Antibody Fv designs against a Paenibacillus helix-turn-helix protein

The target is a helix-turn-helix domain containing protein from an unclassified Paenibacillus.

Target sequence: MLERLKIYIACEDVNMIWDERDVLAFDSMWNEGLSIEDIAKSFDRDADEIALLIMDRARRGLIKNRPNGVFGRRMPA

Starting Fv, numbered sequentially along each chain: VH: QVQLEQSGAEVKKPGSSVKVSCKASGPGSNSRYLSWVRQAPGQGLEWMGRIDRYDGIANYAQKFQGRVTFTADKSTATSYMELRSLKSEDTAVYYCARGRLLDGSLAMDVWGLGTTVTVSS VL: DIVMTQSPLSLPVIPGEPASISCRSSQSLISILGRNKLDWYLQKPGQSPQLLIYLASKRASGVPDRFSGSGSGTDFTLTISRVEAEDVGVYYCLQTLSTIRLTFGGGTKLEIK

The predicted pose of the binder on its target:
Amino acid sequence: MLERLKIYIACEDVNMIWDERDVLAFDSMWNEGLSIEDIAKSFDRDADEIALLIMDRARRGLIKNRPNGVFGRRMPA
Amino acid sequence: QVQLEQSGAEVKKPGSSVKVSCKASGPGSNSRYLSWVRQAPGQGLEWMGRIDRYDGIANYAQKFQGRVTFTADKSTATSYMELRSLKSEDTAVYYCARGRLLDGSLAMDVWGLGTTVTVSS
Amino acid sequence: DIVMTQSPLSLPVIPGEPASISCRSSQSLISILGRNKLDWYLQKPGQSPQLLIYLASKRASGVPDRFSGSGSGTDFTLTISRVEAEDVGVYYCLQTLSTIRLTFGGGTKLEIK
């Protein structure tokens, strides 16, 4: 029996579940130019969870790049 | 500042269930996430999981998957942790703790006083 | 699960002297935003835990400035520049890189000699 290959599943430990109403509110906040931290504060969610939602919505074409958008992450504190 | 009031101590027999309550009150009592953490006598802290009080969806640590259920009642600002099929190893103090967003990261900044659950035969 | 290892298990100190507590993780705690997802908690005797440090180095509200956190990646340190009697208790690190599978270190007991 062949040994099974090691498998890495990216982001498996991050909460990726969203209420659909919150996703629509996120799209609006993104279009208004709110920072990732302000959006995270608004939803009481971890900023890494917002970063993943940004990627998902952008890949689906439901949000667009904005000035300082995709690369507007904060410098480490 | 929000306060988390937990239900009183419980003594249970092996194989039974326990349901601990956690009521949020005061400013900031509507925080979305609540965590449950336990501590066996003389041992360290053990994270059990978290509930989203808005939609009722919970995430459980692997060890407790299938044995624990978190629920929340929005109308009373009260959350519940139910642990089933109790064993003597479940003797512990059970804490609830709310998450607060600090610089874009959630931290457990307010804790209940704990509920002692003793499981003995 | 990410394993968190604390040392020492027990740390006797003389009041007025510094103390350092170590926490190591089994993998890097640096998030996709470049943050070190590690928190520190203190549990004083007979009390609930309390948040001291979040994001490795940021003090929670009301925490005295004698407490500081440092480190990055897999190695983290909590430092108390001048230990006071009220600082006795058990210190826990907590990784928050996994937002749905948090894990605590085993704890370090700070006690007065």

All structures and outcomes here come from computed predictions, not from measurements of binding.

Design 1. Heavy-chain tyrosine 33 goes to isoleucine, and light-chain serine 31 to glutamine. The tyrosine lies against target Arg45 and hydrogen-bonds to it, while the serine hydrogen-bonds to target Asp48. Predicted binding is weaker than for the starting design. No reliable pose emerges, so disruption of either bond is only a possible cause.

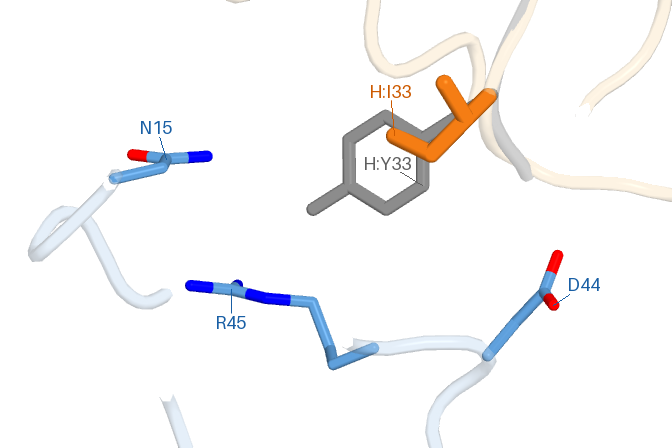
Heavy-chain tyrosine 33 (gray) to isoleucine (orange), overlaid on the earlier pose, with target Asn15, Asp44 and Arg45 in blue. In every panel, a dashed line is a polar contact in that particular model; the text goes by what most predictions agree on, which may be fewer bonds.

Design 2. The mutation is light-chain serine 98 to tyrosine. The serine touches target Asp13 and hydrogen-bonds to its backbone. This design is inferior to the start by the score. Its placement is uncertain, but an aromatic ring may be too bulky so close to the target loop.

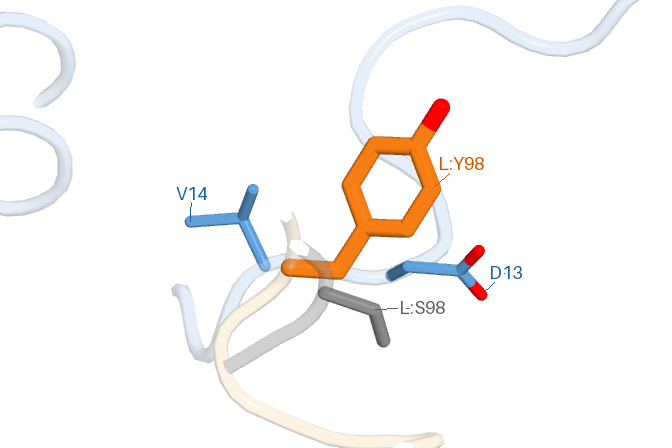
Light-chain serine 98 to tyrosine, overlaid on the earlier pose, with target Asp13 and Val14.

Design 3. Heavy-chain leucine 101, which rests against target Ala40, Lys41 and Asp44, changes to tryptophan. The mutation is expected to hurt. The new contacts cannot be assigned with confidence, though the large indole plausibly overfills a space that accommodates leucine.

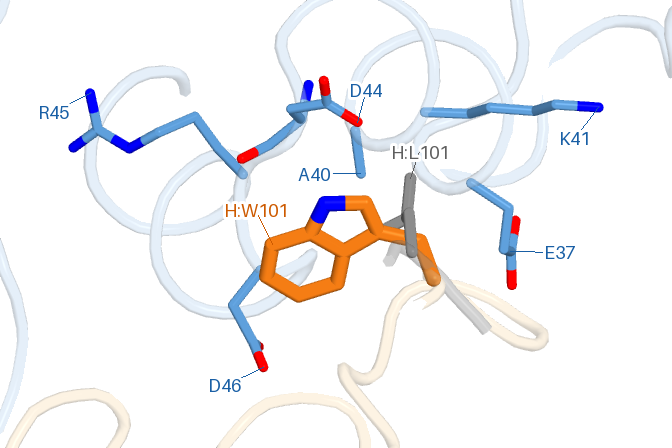
Heavy-chain leucine 101 to tryptophan, with target residues including Ala40, Lys41 and Asp44.

Design 4. Heavy-chain aspartate 103 goes to serine, and heavy-chain serine 105 to glutamate. The original residues only graze target Glu37 and Asp46, respectively. The result is a poorer predicted binder than the start, with no dependable pose. Target Asp46 might repel the new glutamate, but the two mutations cannot be judged separately.

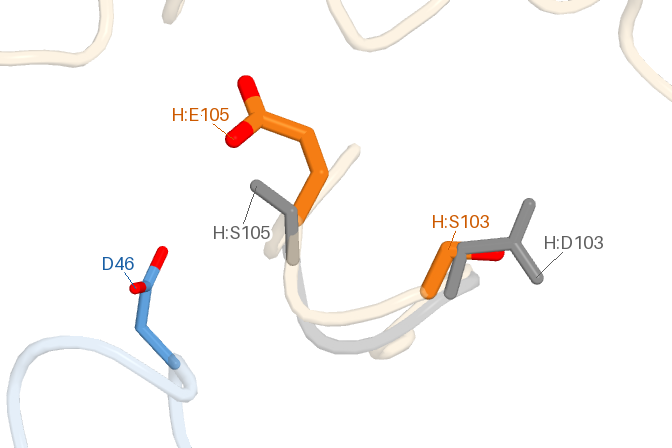
Heavy-chain aspartate 103 to serine and serine 105 to glutamate, overlaid on the earlier pose, with target Asp46.

Design 5. Light-chain leucine 33 changes to serine. The leucine covers a nonpolar helical patch formed by target Ile36, Ala47 and Ala51. The modelled interaction gets weaker. Although the new geometry is unclear, a small polar side chain probably cannot replace that hydrophobic packing.

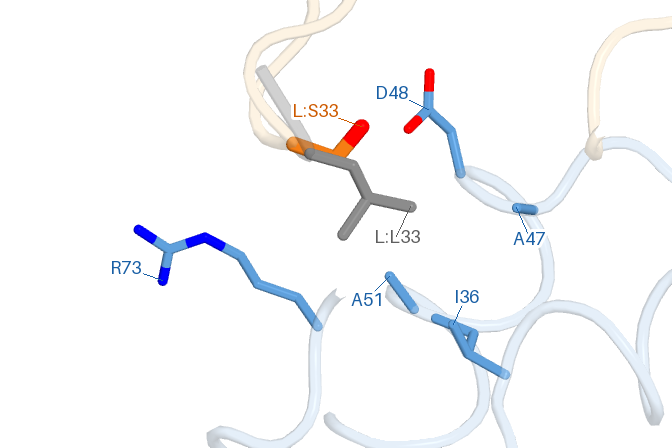
Light-chain leucine 33 to serine, overlaid on the earlier pose, near target Ile36, Ala47 and Ala51.

Design 6. Light-chain serine 31 goes to asparagine, and light-chain leucine 33 to arginine. The serine bonds to target Asp48, and the leucine sits on the nonpolar patch. The pair is inferior to the start by the score and cannot be placed reliably. Burying a charge on the patch could be costly, as could disturbing the hydrogen bond.

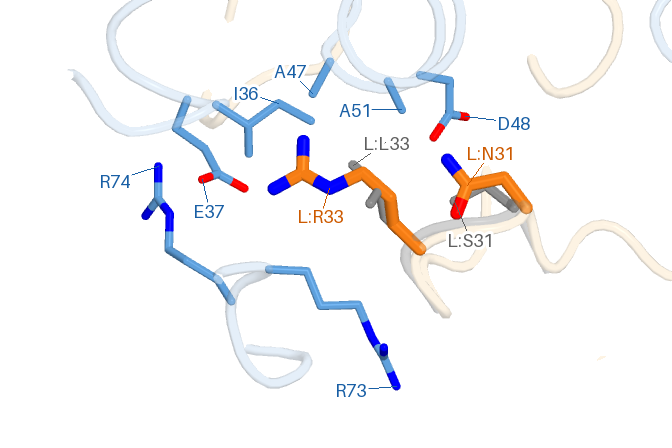
Light-chain leucine 33 to arginine and serine 31 to asparagine, overlaid on the earlier pose, near target Ile36, Ala47, Asp48 and Ala51.

Design 7. Heavy-chain glycine 99 to threonine is combined with light-chain isoleucine 32 to histidine. The glycine has no consistent target contact, whereas the isoleucine touches target Ala51. Predicted binding is weaker, and the pose is unresolved. Histidine may suit the alanine's methyl group less well, although the threonine could also contribute.

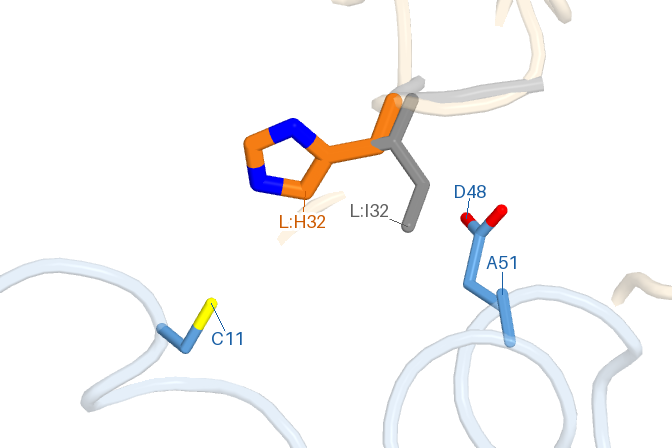
Light-chain isoleucine 32 to histidine, overlaid on the earlier pose, with target Cys11, Asp48 and Ala51.

Design 8. Heavy-chain tyrosine 54 goes to phenylalanine, and light-chain lysine 58 to tyrosine. The original tyrosine hydrogen-bonds to target Arg21, and the lysine makes no lasting target contact. Together the mutations are expected to hurt. Phenylalanine lacks the hydroxyl group, but without a trustworthy pose the cause remains open.

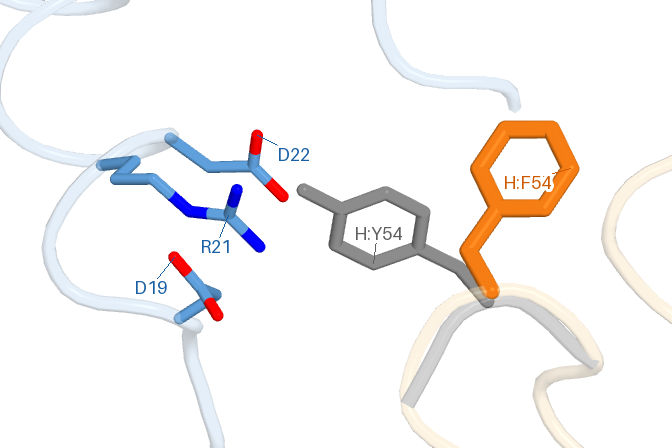
Heavy-chain tyrosine 54 to phenylalanine, overlaid on the earlier pose, with target Asp19, Arg21 and Asp22.

Design 9. Light-chain serine 31, the hydrogen-bond partner of target Asp48, changes to aspartate. This is a poorer predicted binder than the start. No clear arrangement is found, but replacing a hydroxyl donor with a carboxylate probably turns an attraction into a repulsion.

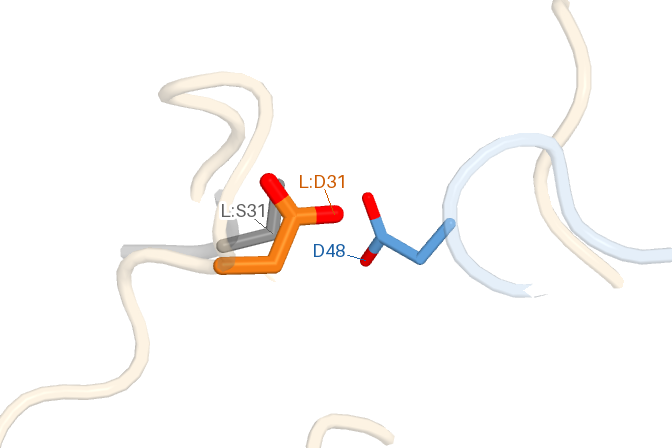
Light-chain serine 31 to aspartate, overlaid on the earlier pose, with target Asp48.

Design 10. Heavy-chain glycine 99 goes to tyrosine, and light-chain leucine 33 to histidine. Only the leucine has steady contacts, with target Ile36, Ala47 and Ala51. The modelled interaction gets weaker, leaving the start as the best design so far. The pose is uncertain, and either mutation may be responsible, though lost hydrophobic packing would agree with designs 5 and 6.

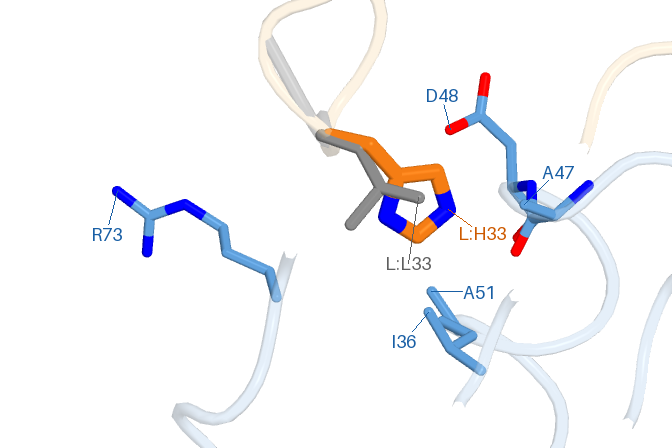
Light-chain leucine 33 to histidine, overlaid on the earlier pose, near target Ile36, Ala47 and Ala51.

Design 11. Heavy-chain tyrosine 54 goes to glutamate, and light-chain serine 98 to glycine. The old residues hydrogen-bond to target Arg21 and the backbone of target Asp13, respectively. Predicted binding is stronger, and both mutations are carried forward. The glutamate finds no steady partner, and the glycine only brushes target Asp13. Light-chain Thr99 and Ile100 gain packing against target Val14, while that threonine loses its bond to the target Asn15 backbone and light-chain Ile32 leaves target Ala51. Glycine may let CDR-L3 settle differently against the target loop, but neither mutation is tested alone.

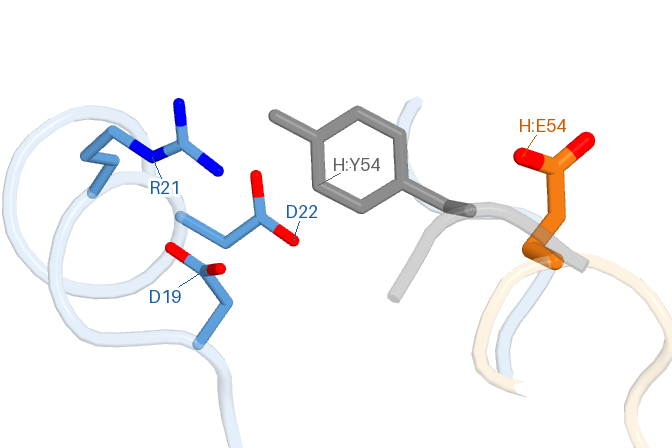
Heavy-chain tyrosine 54 to glutamate, with target Asp19, Arg21 and Asp22.

Design 12. Light-chain threonine 99 changes to aspartate. The threonine shares a backbone-to-backbone hydrogen bond with target Asp13, touches target Val14 and Asp46, and hydrogen-bonds to target Glu49. By the score, the result is far inferior to design 11. It has no credible pose, and the likely problem is a negative charge placed beside two target carboxylates.

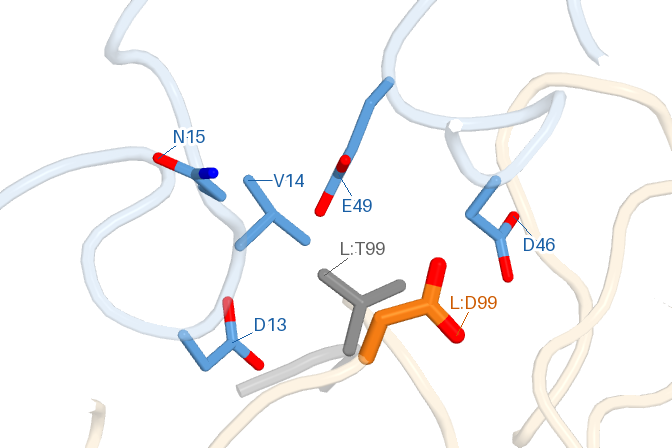
Light-chain threonine 99 to aspartate, overlaid on the earlier pose, near target Asp13, Val14, Asp46 and Glu49.

Design 13. Heavy-chain aspartate 103 goes to glutamate, and light-chain leucine 97 to phenylalanine. In design 11, the aspartate has no persistent target contact and the leucine just reaches target Val14. The new design is a better predicted binder and becomes the best design so far. The phenylalanine skims target Asp13 and Val14, while the glutamate lies near the like charge of target Glu37. These contacts do not explain the gain.

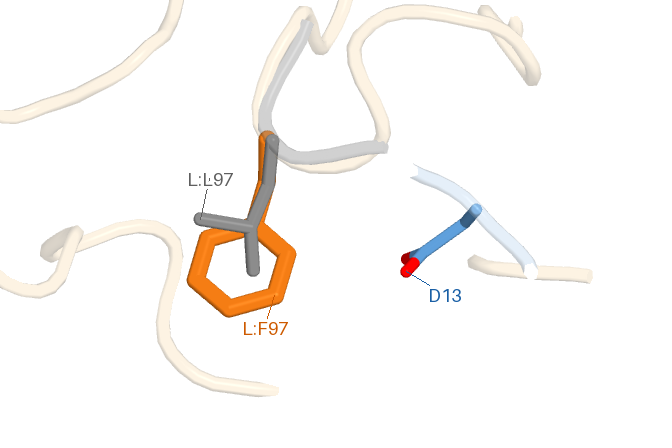
Light-chain leucine 97 to phenylalanine, with target Asp13.

Design 14. Heavy-chain aspartate 55, a CDR-H2 residue with no regular target partner, changes to leucine. The modelled interaction gets stronger than in design 13, and the mutation is kept. The leucine and heavy-chain Ile57 now both rest on target Ile17. Elsewhere, light-chain Ile32 picks up target Ala51 and Leu52, while light-chain Leu33 loses that alanine. The new hydrophobic cluster around target Ile17 probably accounts for the improvement.

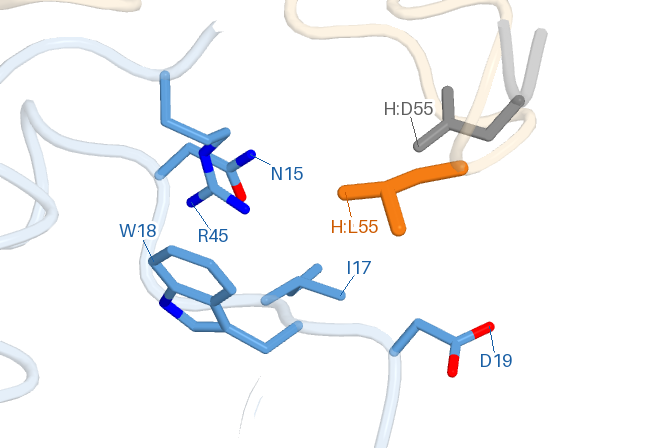
Heavy-chain aspartate 55 to leucine, with target residues including Ile17, Trp18 and Asp19.

Design 15. Light-chain serine 31 goes to arginine, and light-chain glycine 98 to tryptophan. The serine hydrogen-bonds to target Asp48, and the glycine lightly touches target Asp13. Predicted binding is far weaker than for design 14. Even so, the arginine forms a salt bridge with target Asp13 and lies against target Asp48, and the tryptophan meets target Glu12 and Asp13. Among other shifts, light-chain Ile32 trades target Leu52 for Ala47 and Asp48, and light-chain Leu33 loses target Ala47. The bulky pair may disturb the fit of the loops more than the added contacts can repay.

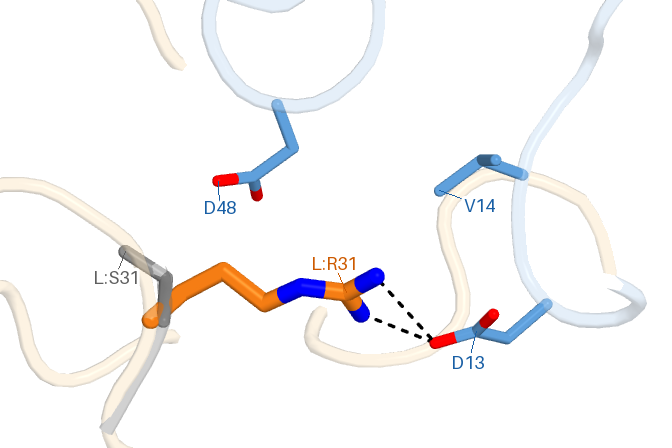
Light-chain serine 31 to arginine, with target Asp13, Val14 and Asp48.

Design 16. Heavy-chain glycine 99, in CDR-H3 and without steady target contact, changes to isoleucine. Relative to design 14, the mutation is expected to help, and it is kept. The isoleucine has no stable target partner either. Heavy-chain Leu101 shifts from target Asp44 and Arg45 to Lys41, and light-chain Leu33 regains target Ala51, suggesting an indirect effect on loop shape. Threonine and tyrosine appear at this position only alongside other mutations, so their own effects are unknown.

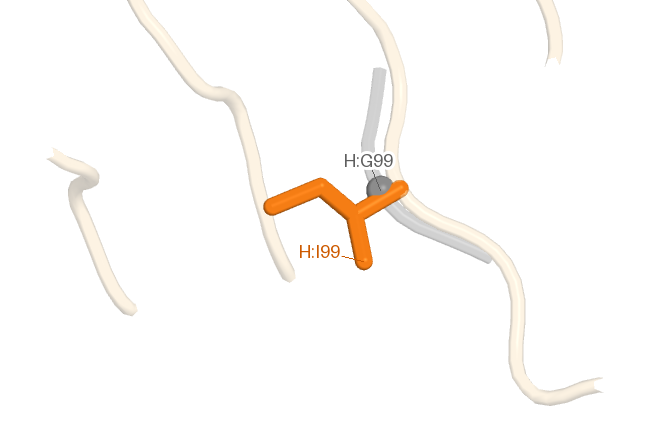
Heavy-chain glycine 99 to isoleucine, with no target residue near enough to be drawn.

Design 16 is the best overall and a far better predicted binder than the start, with an interface modelled at moderate confidence. It carries heavy-chain Glu54, Leu55, Ile99 and Glu103, together with light-chain Phe97 and Gly98.

Final Fv: VH: QVQLEQSGAEVKKPGSSVKVSCKASGPGSNSRYLSWVRQAPGQGLEWMGRIDRELGIANYAQKFQGRVTFTADKSTATSYMELRSLKSEDTAVYYCARIRLLEGSLAMDVWGLGTTVTVSS VL: DIVMTQSPLSLPVIPGEPASISCRSSQSLISILGRNKLDWYLQKPGQSPQLLIYLASKRASGVPDRFSGSGSGTDFTLTISRVEAEDVGVYYCLQTFGTIRLTFGGGTKLEIK

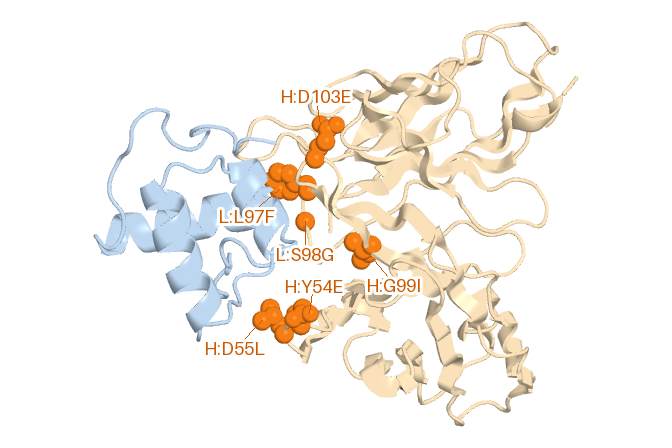
The final complex, with the target pale blue, the binder pale orange and side chains that differ from the start as orange spheres.

The predictions favor a binder that meets this target's acidic residues with compact hydrogen-bond donors and well-placed positive charges. Light-chain Ser31 bonds to target Asp48 and light-chain Thr99 to target Glu49, while the CDR-L3 backbone pairs with that of target Asp13. The final model also has salt bridges that no mutation tests: light-chain Lys37 to target Asp46 and Asp48, light-chain Arg35 to target Glu37, and light-chain Arg101 to target Glu12.

For packing, the predictions favor medium-sized aliphatic side chains. Light-chain Ile32 and Leu33 cover target Ile36, Ala47, Ala51 and Leu52, and heavy-chain Leu55 and Ile57 cover target Ile17. Heavy-chain Leu101 lies against target Lys41, with heavy-chain Ile99 apparently helping indirectly. The changes to avoid, as modelled, are aspartate at light-chain 31 or 99, polar replacements at light-chain 33, and large aromatic rings at light-chain 98 or heavy-chain 101. Longer side chains at light-chain 31 also look unfavorable, though that evidence comes only from paired mutations.